Scientist: How does a nanobody grip a site on an HPt domain-containing protein from an Alphaproteobacteria bacterium, where acidic side chains lie among hydrophobic ones on a largely helical surface? Covering the hydrophobic groups risks stripping water from the charges.

The target sequence is: MGYDVDVIDLDMLKQVQTLLKERWPELVDGYLESATTYIDNIKNGLVDGDAHVVSSNAHPLKSSSSGIGIVSVGEIAGAIEDGAKGAIENGADMSHLDDLVLLLDDAFQRAVPRLRATVGECASV

The starting nanobody is: QVQLQESGGGLVQPGGSLRLSCAASGTTLGLNNSGWYRQAPGKERELVASIRKDGSTKYAESVEGRFTISRDNVKNTLYLQMNSLKPEDTAMYYCRDPSDLSWGQGTQVTVSS

In silico complex, binder last:
Amino acid sequence: MGYDVDVIDLDMLKQVQTLLKERWPELVDGYLESATTYIDNIKNGLVDGDAHVVSSNAHPLKSSSSGIGIVSVGEIAGAIEDGAKGAIENGADMSHLDDLVLLLDDAFQRAVPRLRATVGECASV
Amino acid sequence: QVQLQESGGGLVQPGGSLRLSCAASGTTLGLNNSGWYRQAPGKERELVASIRKDGSTKYAESVEGRFTISRDNVKNTLYLQMNSLKPEDTAMYYCRDPSDLSWGQGTQVTVSS
Repeated sequence: MGYDVDVIDLDMLKQVQTLLKERWPELVDGYLESATTYIDNIKNGLVDGDAHVVSSNAHPLKSSSSGIGIVSVGEIAGAIEDGAKGAIENGADMSHLDDLVLLLDDAFQRAVPRLRATVGECASV
Repeated sequence: QVQLQESGGGLVQPGGSLRLSCAASGTTLGLNNSGWYRQAPGKERELVASIRKDGSTKYAESVEGRFTISRDNVKNTLYLQMNSLKPEDTAMYYCRDPSDLSWGQGTQVTVSS
């Protein structure tokens, strides 16, 4: 089960950036704030053994990341969501999610400067 | 950098008590959920007790009524008071915080009849 932590769909990202024009910095800021919150909640849910908290935060992180082309974050969040649903449905323990959450954090930290760079380029006149 | 240091384990007879401590640095325990986990020989790690940032607590069924988790925000330390210890409580005990999901060395609790 190999996840690449550094994948962004550049064509999709550029399409969304082009569509939003001067509103692109707002979307990037909103995404980074929301994703940070979802990841924090996933980590706290994992420590507390709360699979419902993990699942309910992984789902919107998956959707929002995939929707702008942040592929690695979206795919890893999807795997975390699936693992948490398994714990809810079957009583499976969440211990295997530790590595996925570390990969999620790594993927998100790699995506942050790449997204912020797209705002800096737009801000130049 | 986050550091969590477990201590307070030892060898006790059944029915005895121990108090585990987890001293934290590089993070503030009260801002997050924190928990105690244990791993018995040949078994998976399991959640023993957690305390949420709002102070609410949660216990594994096997320890409810016997163990108490608490947090001292001044000392930035998590505690596990373990009473009425049983041989089944024998395990390596670990504390956990979202700031560092890595497992430390833990502290050994051995309950020998």

Colleague: Those charges need partners. All structures and binding outcomes here are computed predictions, not measurements. Numbering runs sequentially along each chain, without an antibody scheme.

Initially, binder N32 and N33 hydrogen-bond to target N44, binder S50 and R52 engage target D48, and binder R96 and W103 engage target D98. Binder Y37 and K58 bond to the target backbone, while binder P98 and L101 supply nonpolar contact.

Scientist: What happens with N32Y/S50K, in the binder's CDR1 and CDR2?

Colleague: Computed binding goes down sharply from the start. The tyrosine trades a hydrogen bond to target N44 for one to D40 and lies against D40, K43 and N44. The lysine swaps serine's hydrogen bond to target D48 for a salt bridge, while binder R52 and K58 lose contacts there. Crowding is possible, but neither replacement is isolated.

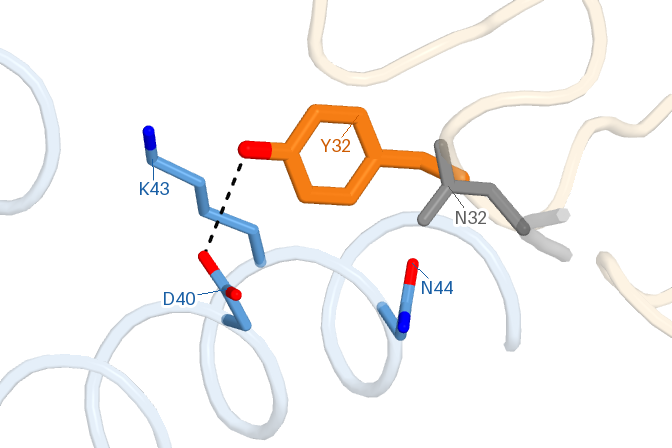
N32Y is shown with target D40, K43 and N44, with the old side chain gray, the new one orange and target residues blue. These views use one predicted model apiece and draw its polar contacts as dashes; some don't hold up in repeat predictions, and the text doesn't count them.

Scientist: And N32L alone?

Colleague: The predicted effect is strongly negative. Leucine cannot make asparagine's hydrogen bond to target N44, which may matter here, but the candidate has no reliable placement from which to read new contacts.

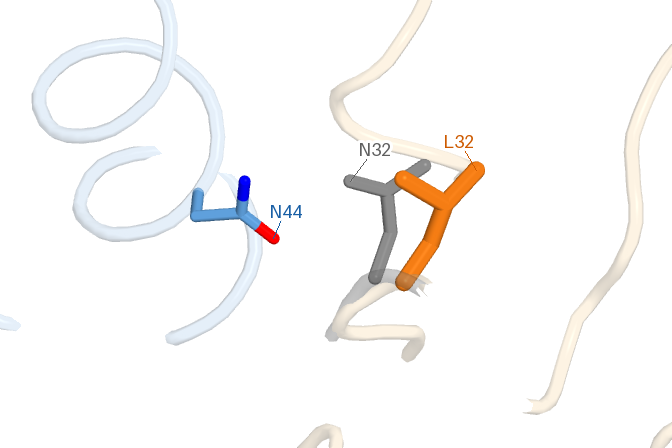
N32L is overlaid on the earlier design's pose, beside target N44.

Scientist: What about D97E, in CDR3?

Colleague: It is predicted to be beneficial, giving a new best design so far. Glutamate keeps the charge and adds a methylene. Both residues only graze target V47, so the contacts don't explain the gain.

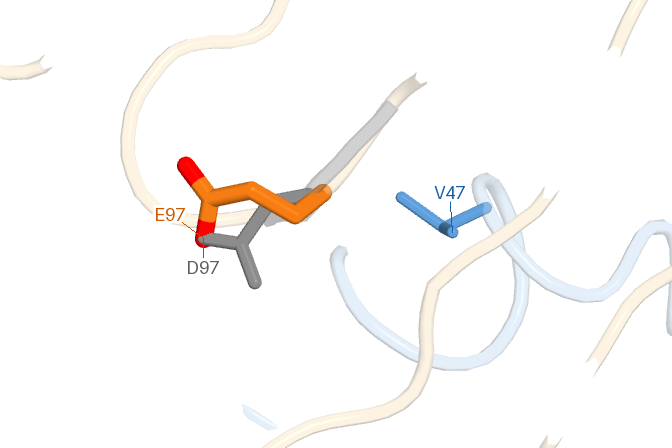
D97E is shown with target V47.

Scientist: Keeping E97, what does D100S do in the same loop?

Colleague: Computed binding is essentially unchanged, and the replacement is not kept. Neither side chain touches the target consistently. Elsewhere, binder R96 gains a hydrogen bond to the target backbone and binder K58 loses one.

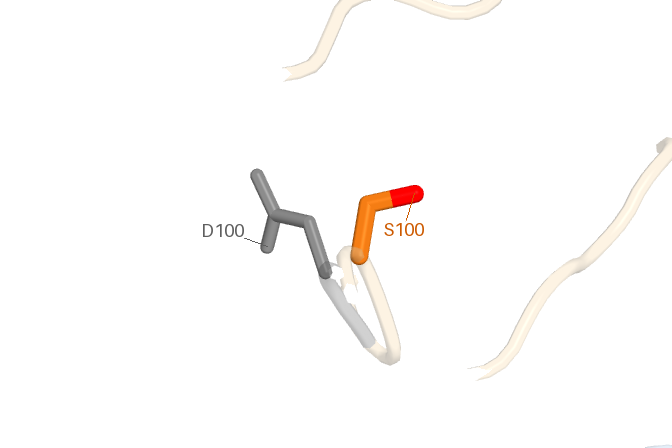
D100S is shown with no target residue close enough to draw.

Scientist: How does N32L fare with E97 present?

Colleague: It is predicted to be highly deleterious. Leucine rests against target D40 and N44 but gives up the hydrogen bond to N44. Binder N33 also loses its bond to that residue's backbone, and the contacts gained elsewhere apparently don't compensate in this setting.

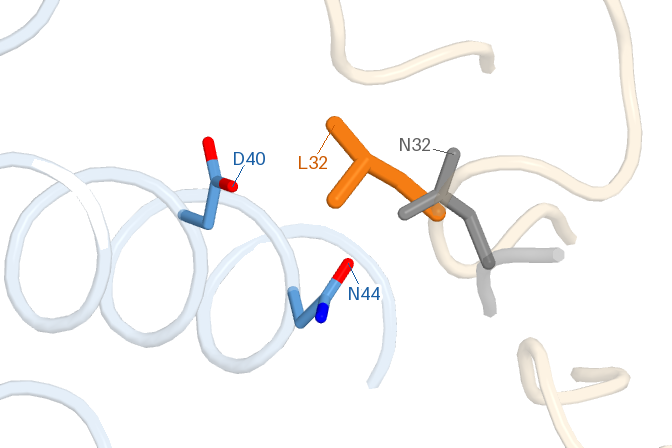
N32L is shown with target D40 and N44.

Scientist: Suppose CDR3 takes a positive charge, with P98K?

Colleague: Computed binding goes down. Proline lies against target K43, N44 and V47, whereas lysine leaves V47 and forms a salt bridge with D40. Binder S50 also loses its hydrogen bond to target D48. The new ion pair may be worth less than the contacts it displaces.

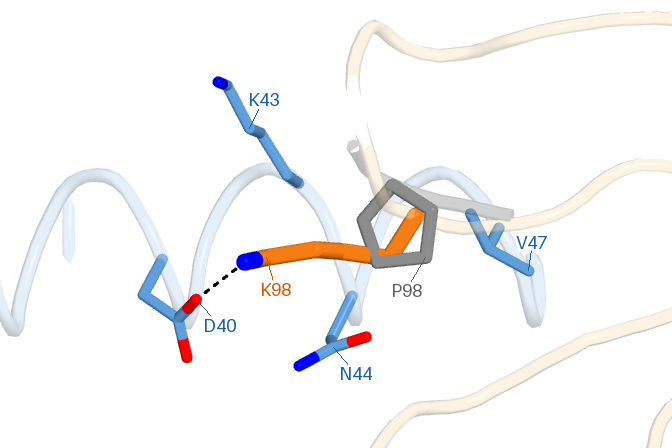
P98K is shown with target D40, K43, N44 and V47.

Scientist: What comes of N33T/L101P, spanning CDR1 and CDR3?

Colleague: The predicted effect is negative. Threonine still hydrogen-bonds to target N44, but without asparagine's backbone-mediated bonds. Proline touches target L102 where leucine touches L46 and V101. The whole binder shifts, and its Y37 loses a bond to the target backbone. Either replacement could be responsible.

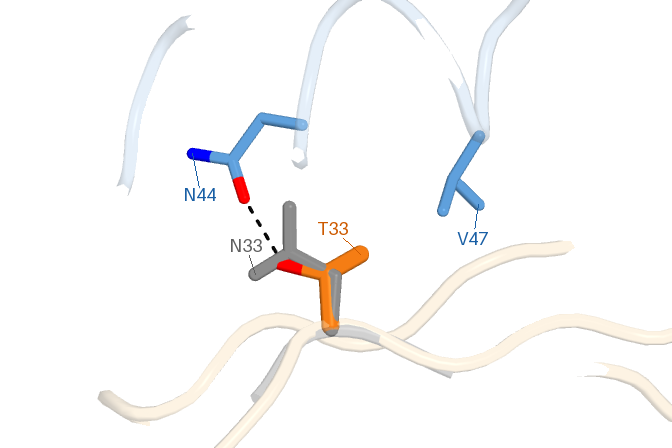
N33T is shown with target N44 and V47, with the old binder overlaid on the new pose.

Scientist: And P98A/D100W, both in CDR3?

Colleague: Computed binding goes up, and this candidate becomes the best design so far. Alanine preserves proline's contacts with target K43, N44 and V47, while tryptophan just brushes target L102. Binder N33 gains contact with target V47 and a hydrogen bond to D48, and binder R96 bonds to the backbone of target L46. The loop may settle better without proline's constraint or aspartate's charge, but the credit belongs to the pair.

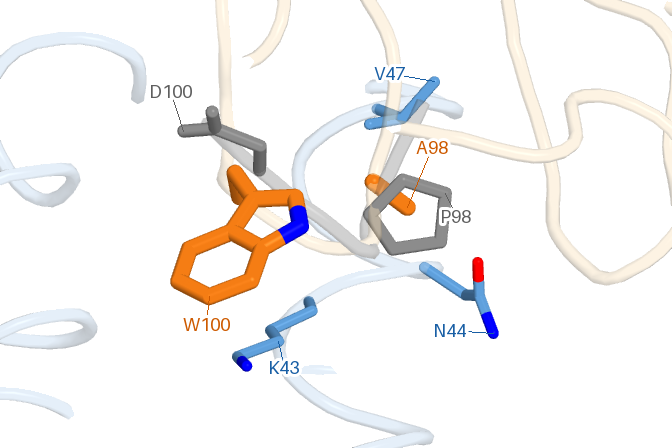
P98A/D100W is shown with target K43, N44 and V47.

Scientist: From there, what does E97D/W100S do?

Colleague: It is predicted to be deleterious. Old and new side chains alike make only glancing contact, position 97 with target V47 and position 100 with target L102. However, neighboring binder residues R96, S99 and L101 all lose contacts, suggesting an indirect effect on loop shape. E97 and W100 stay.

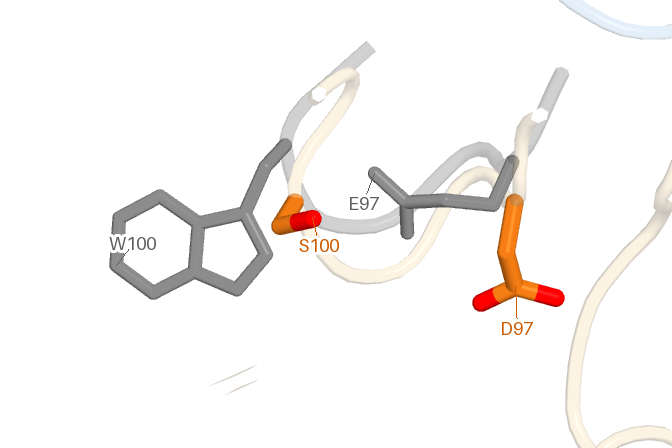
E97D/W100S is shown with no target residue near enough to include.

Scientist: How about the conservative CDR3 replacement L101V?

Colleague: Computed binding falls steeply. In the best design so far, this leucine reaches target K43, L46, D98, V101 and L102; valine retains only L102. It is also hydrophobic, but shorter and branched nearer the backbone, so it probably cannot fill the same space.

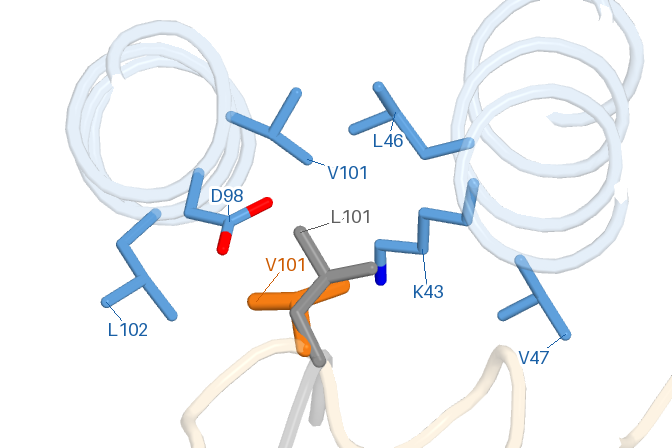
L101V is shown with target K43, L46, V47, D98, V101 and L102.

Scientist: What about S50G/R96K, in CDR2 and CDR3?

Colleague: That pair has a negative predicted effect. Glycine loses serine's hydrogen bond and close fit with target D48. Lysine keeps arginine's salt bridge to target D98 and contact with V47, but not its bond to the L46 backbone. Either missing hydrogen bond could matter, even with the charge conserved.

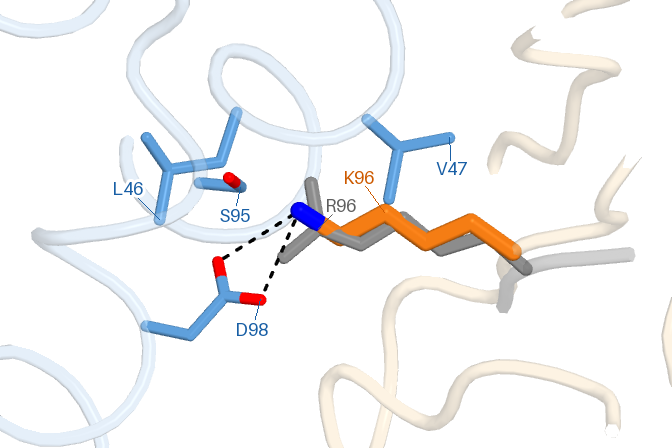
R96K is shown with target L46, V47, S95 and D98.

Scientist: And S34Y, in CDR1?

Colleague: It is predicted to be strongly deleterious. Tyrosine, like serine, hardly reaches target V47, and binder N32 loses its hydrogen bond to target N44. The ring may disturb the loop, though the contacts don't account for so large a drop.

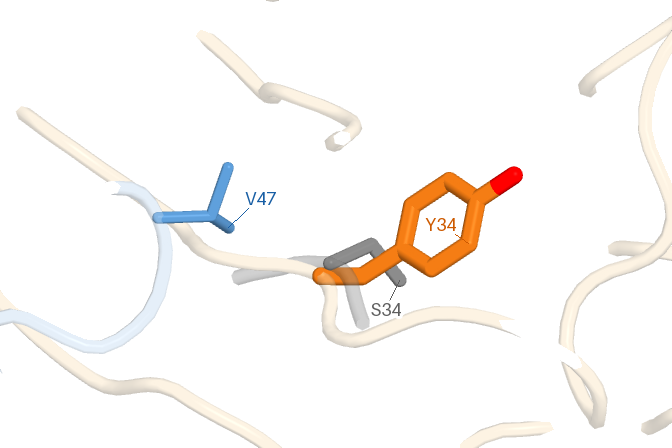
S34Y is shown with target V47.

Scientist: What does R52K do in CDR2?

Colleague: The replacement is predicted to be neutral. Lysine maintains the salt bridge to target D48, suggesting that either cation serves, although binder N33 loses its bond to the backbone of target N44. R52 is retained.

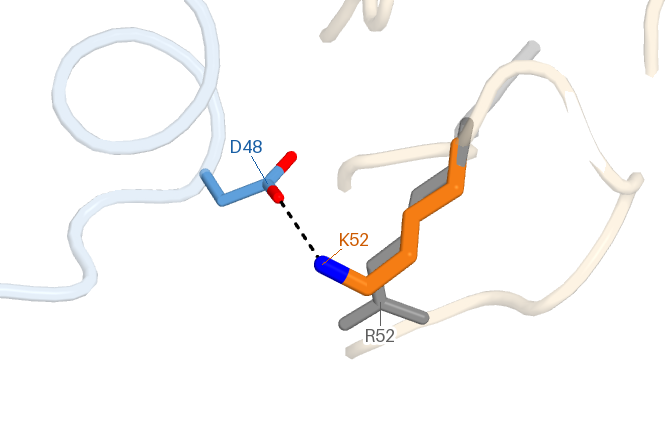
R52K is shown with target D48.

Scientist: How does N33M/R96Y fare, in CDR1 and CDR3?

Colleague: Computed binding goes far down. The candidate cannot be placed with confidence, so its contacts are unknown. Methionine lacks the amide that bonds to target N44 and D48, and tyrosine lacks the charge that pairs with target D98. Either loss is a plausible cause.

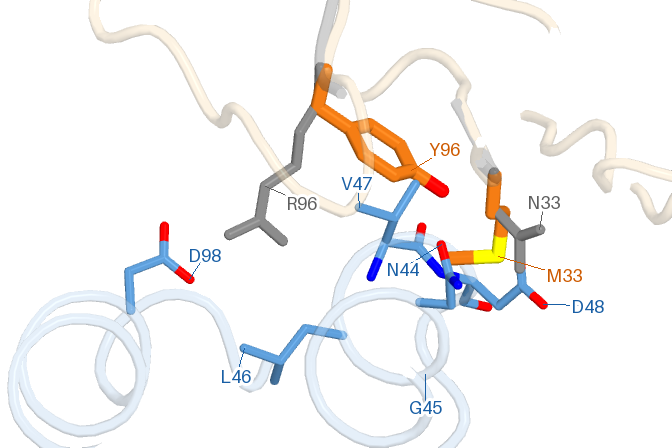
N33M/R96Y is overlaid on the earlier design's pose, near target N44, L46, V47, D48 and D98.

Scientist: And S50Y/L101R, in CDR2 and CDR3?

Colleague: The predicted effect is severely negative, with no dependable arrangement of the complex. Tyrosine might be too large for serine's place beside target D48, and arginine brings a charge to where leucine meets target L46, V101 and L102. Their effects can't be separated.

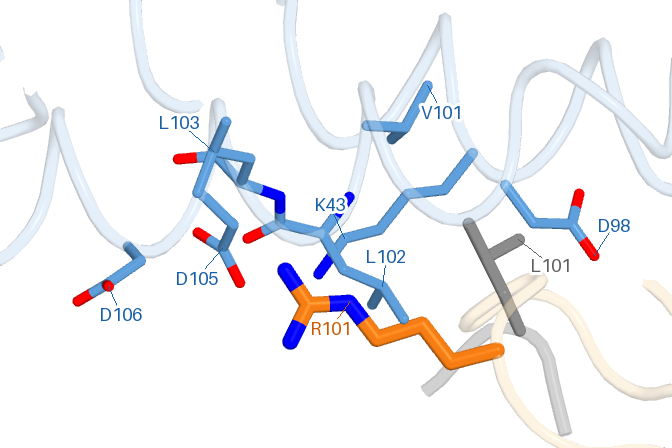
L101R is overlaid on the earlier design's pose, near target K43, D98, V101 and L102.

Scientist: What happens with N32Y/R52N, in CDR1 and CDR2?

Colleague: Computed binding holds about level, and the pair is not adopted. The hydrogen bond to target N44 and the salt bridge to D48 give way to faint contacts, tyrosine with D40 and N44, asparagine with D48. Neither original interaction appears indispensable here, although one replacement could be offsetting the other.

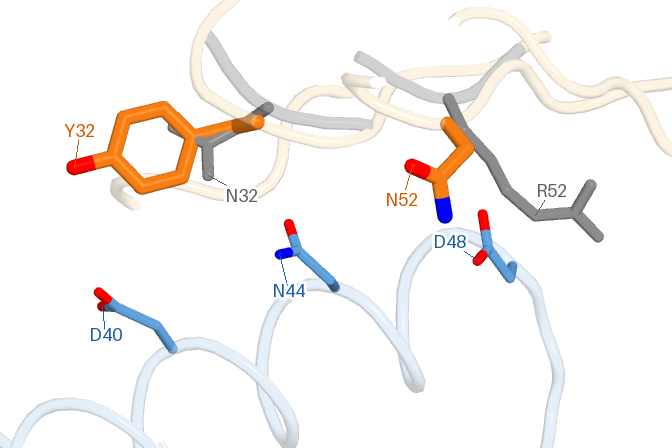
N32Y/R52N is shown with target D40, N44 and D48.

Scientist: What does N32L do alongside E97, A98 and W100?

Colleague: Here it is predicted to be beneficial, and it is carried forward. Leucine exchanges the hydrogen bond to target N44 for packing against D40 and N44, while binder framework residue L47 gains contact with target D48.

Leucine has those same partners in the much poorer candidate that lacks P98A/D100W, so its own contacts don't explain the reversal. Binder positions 32 and 98 both border target N44, and the altered CDR3 may change what CDR1 can accommodate.

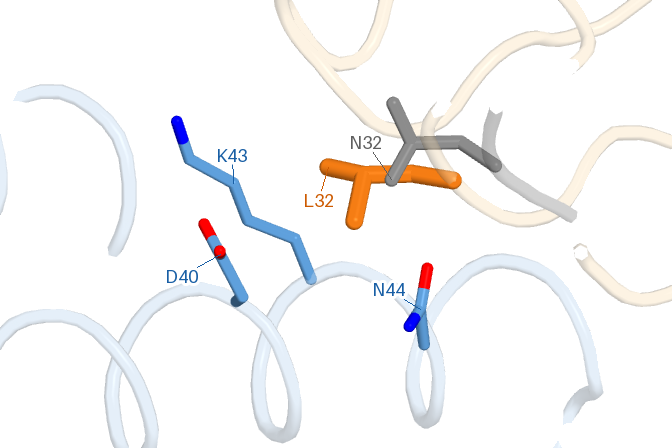
N32L is shown with target D40, K43 and N44.

Scientist: With L32 in place, what about N33F next door?

Colleague: Computed binding drops heavily, and no trustworthy pose emerges. Asparagine fits against target N44 and V47 and hydrogen-bonds to D48. A phenyl ring cannot supply that bond and is probably too bulky.

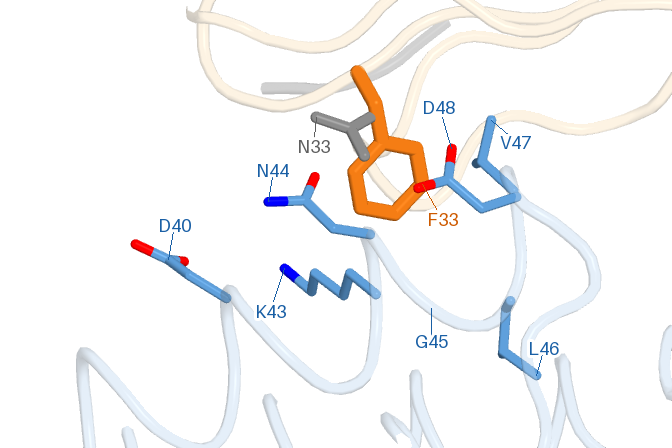
N33F is overlaid on the earlier design's pose, near target K43, N44, V47 and D48.

Scientist: And N33Y/L101Y?

Colleague: The pair is predicted to be very deleterious, again without a credible placement. Large rings replace both the compact amide beside target N44 and the leucine against target L46, V101 and L102. Given N33F, position 33 could suffice to explain this, so L101Y cannot be judged separately.

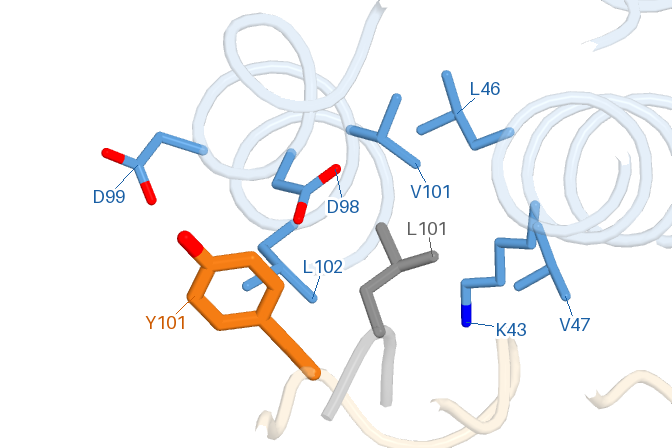
L101Y is overlaid on the earlier design's pose, near target K43, L46, D98, V101 and L102.

Scientist: Which design is best overall?

Colleague: The one carrying N32L/D97E/P98A/D100W. Its computed binding is far better than the starting design's, and its interface is predicted with confidence.

Its sequence is: QVQLQESGGGLVQPGGSLRLSCAASGTTLGLLNSGWYRQAPGKERELVASIRKDGSTKYAESVEGRFTISRDNVKNTLYLQMNSLKPEDTAMYYCREASWLSWGQGTQVTVSS

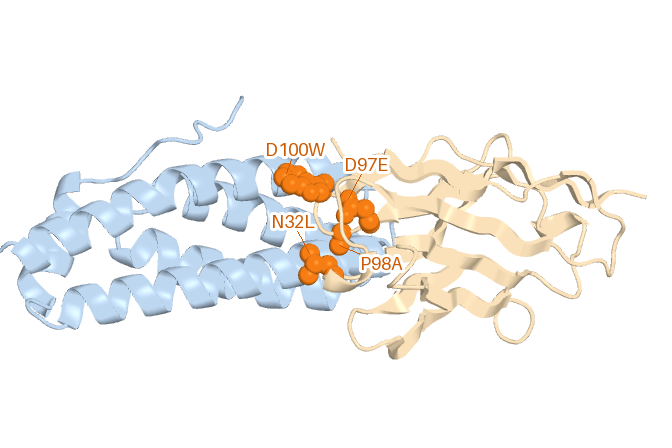
The whole final complex is shown with the target pale blue, the binder pale orange and the side chains of N32L/D97E/P98A/D100W as orange spheres.

Scientist: So what does this target want from a binder?

Colleague: The predictions favor polar partners for its acids and exposed backbone, beside well-fitted aliphatic side chains. Around target N44 and D48, that means compact hydrogen-bonding residues, binder N33 and S50, while binder position 52 accepts arginine or lysine. Target D98 pairs with binder R96 and W103, and binder Y37, K58 and R96 bond to the target backbone. For the hydrophobic patch at target L46, V101 and L102, the clearest preference is leucine over valine at binder position 101.

In the binder's CDR3, they also favor E97 and the A98 and W100 pair, although E97 and W100 scarcely touch the target. Leucine at binder position 32 is favored only with that pair present.

They argue against lysine at binder position 98, aromatic rings at 33 or 34, and shortening 101. Large residues at 50 and replacements of R96 also look unfavorable, though that evidence comes only from paired changes. Even on this acidic site, an added salt bridge does not guarantee better predicted binding.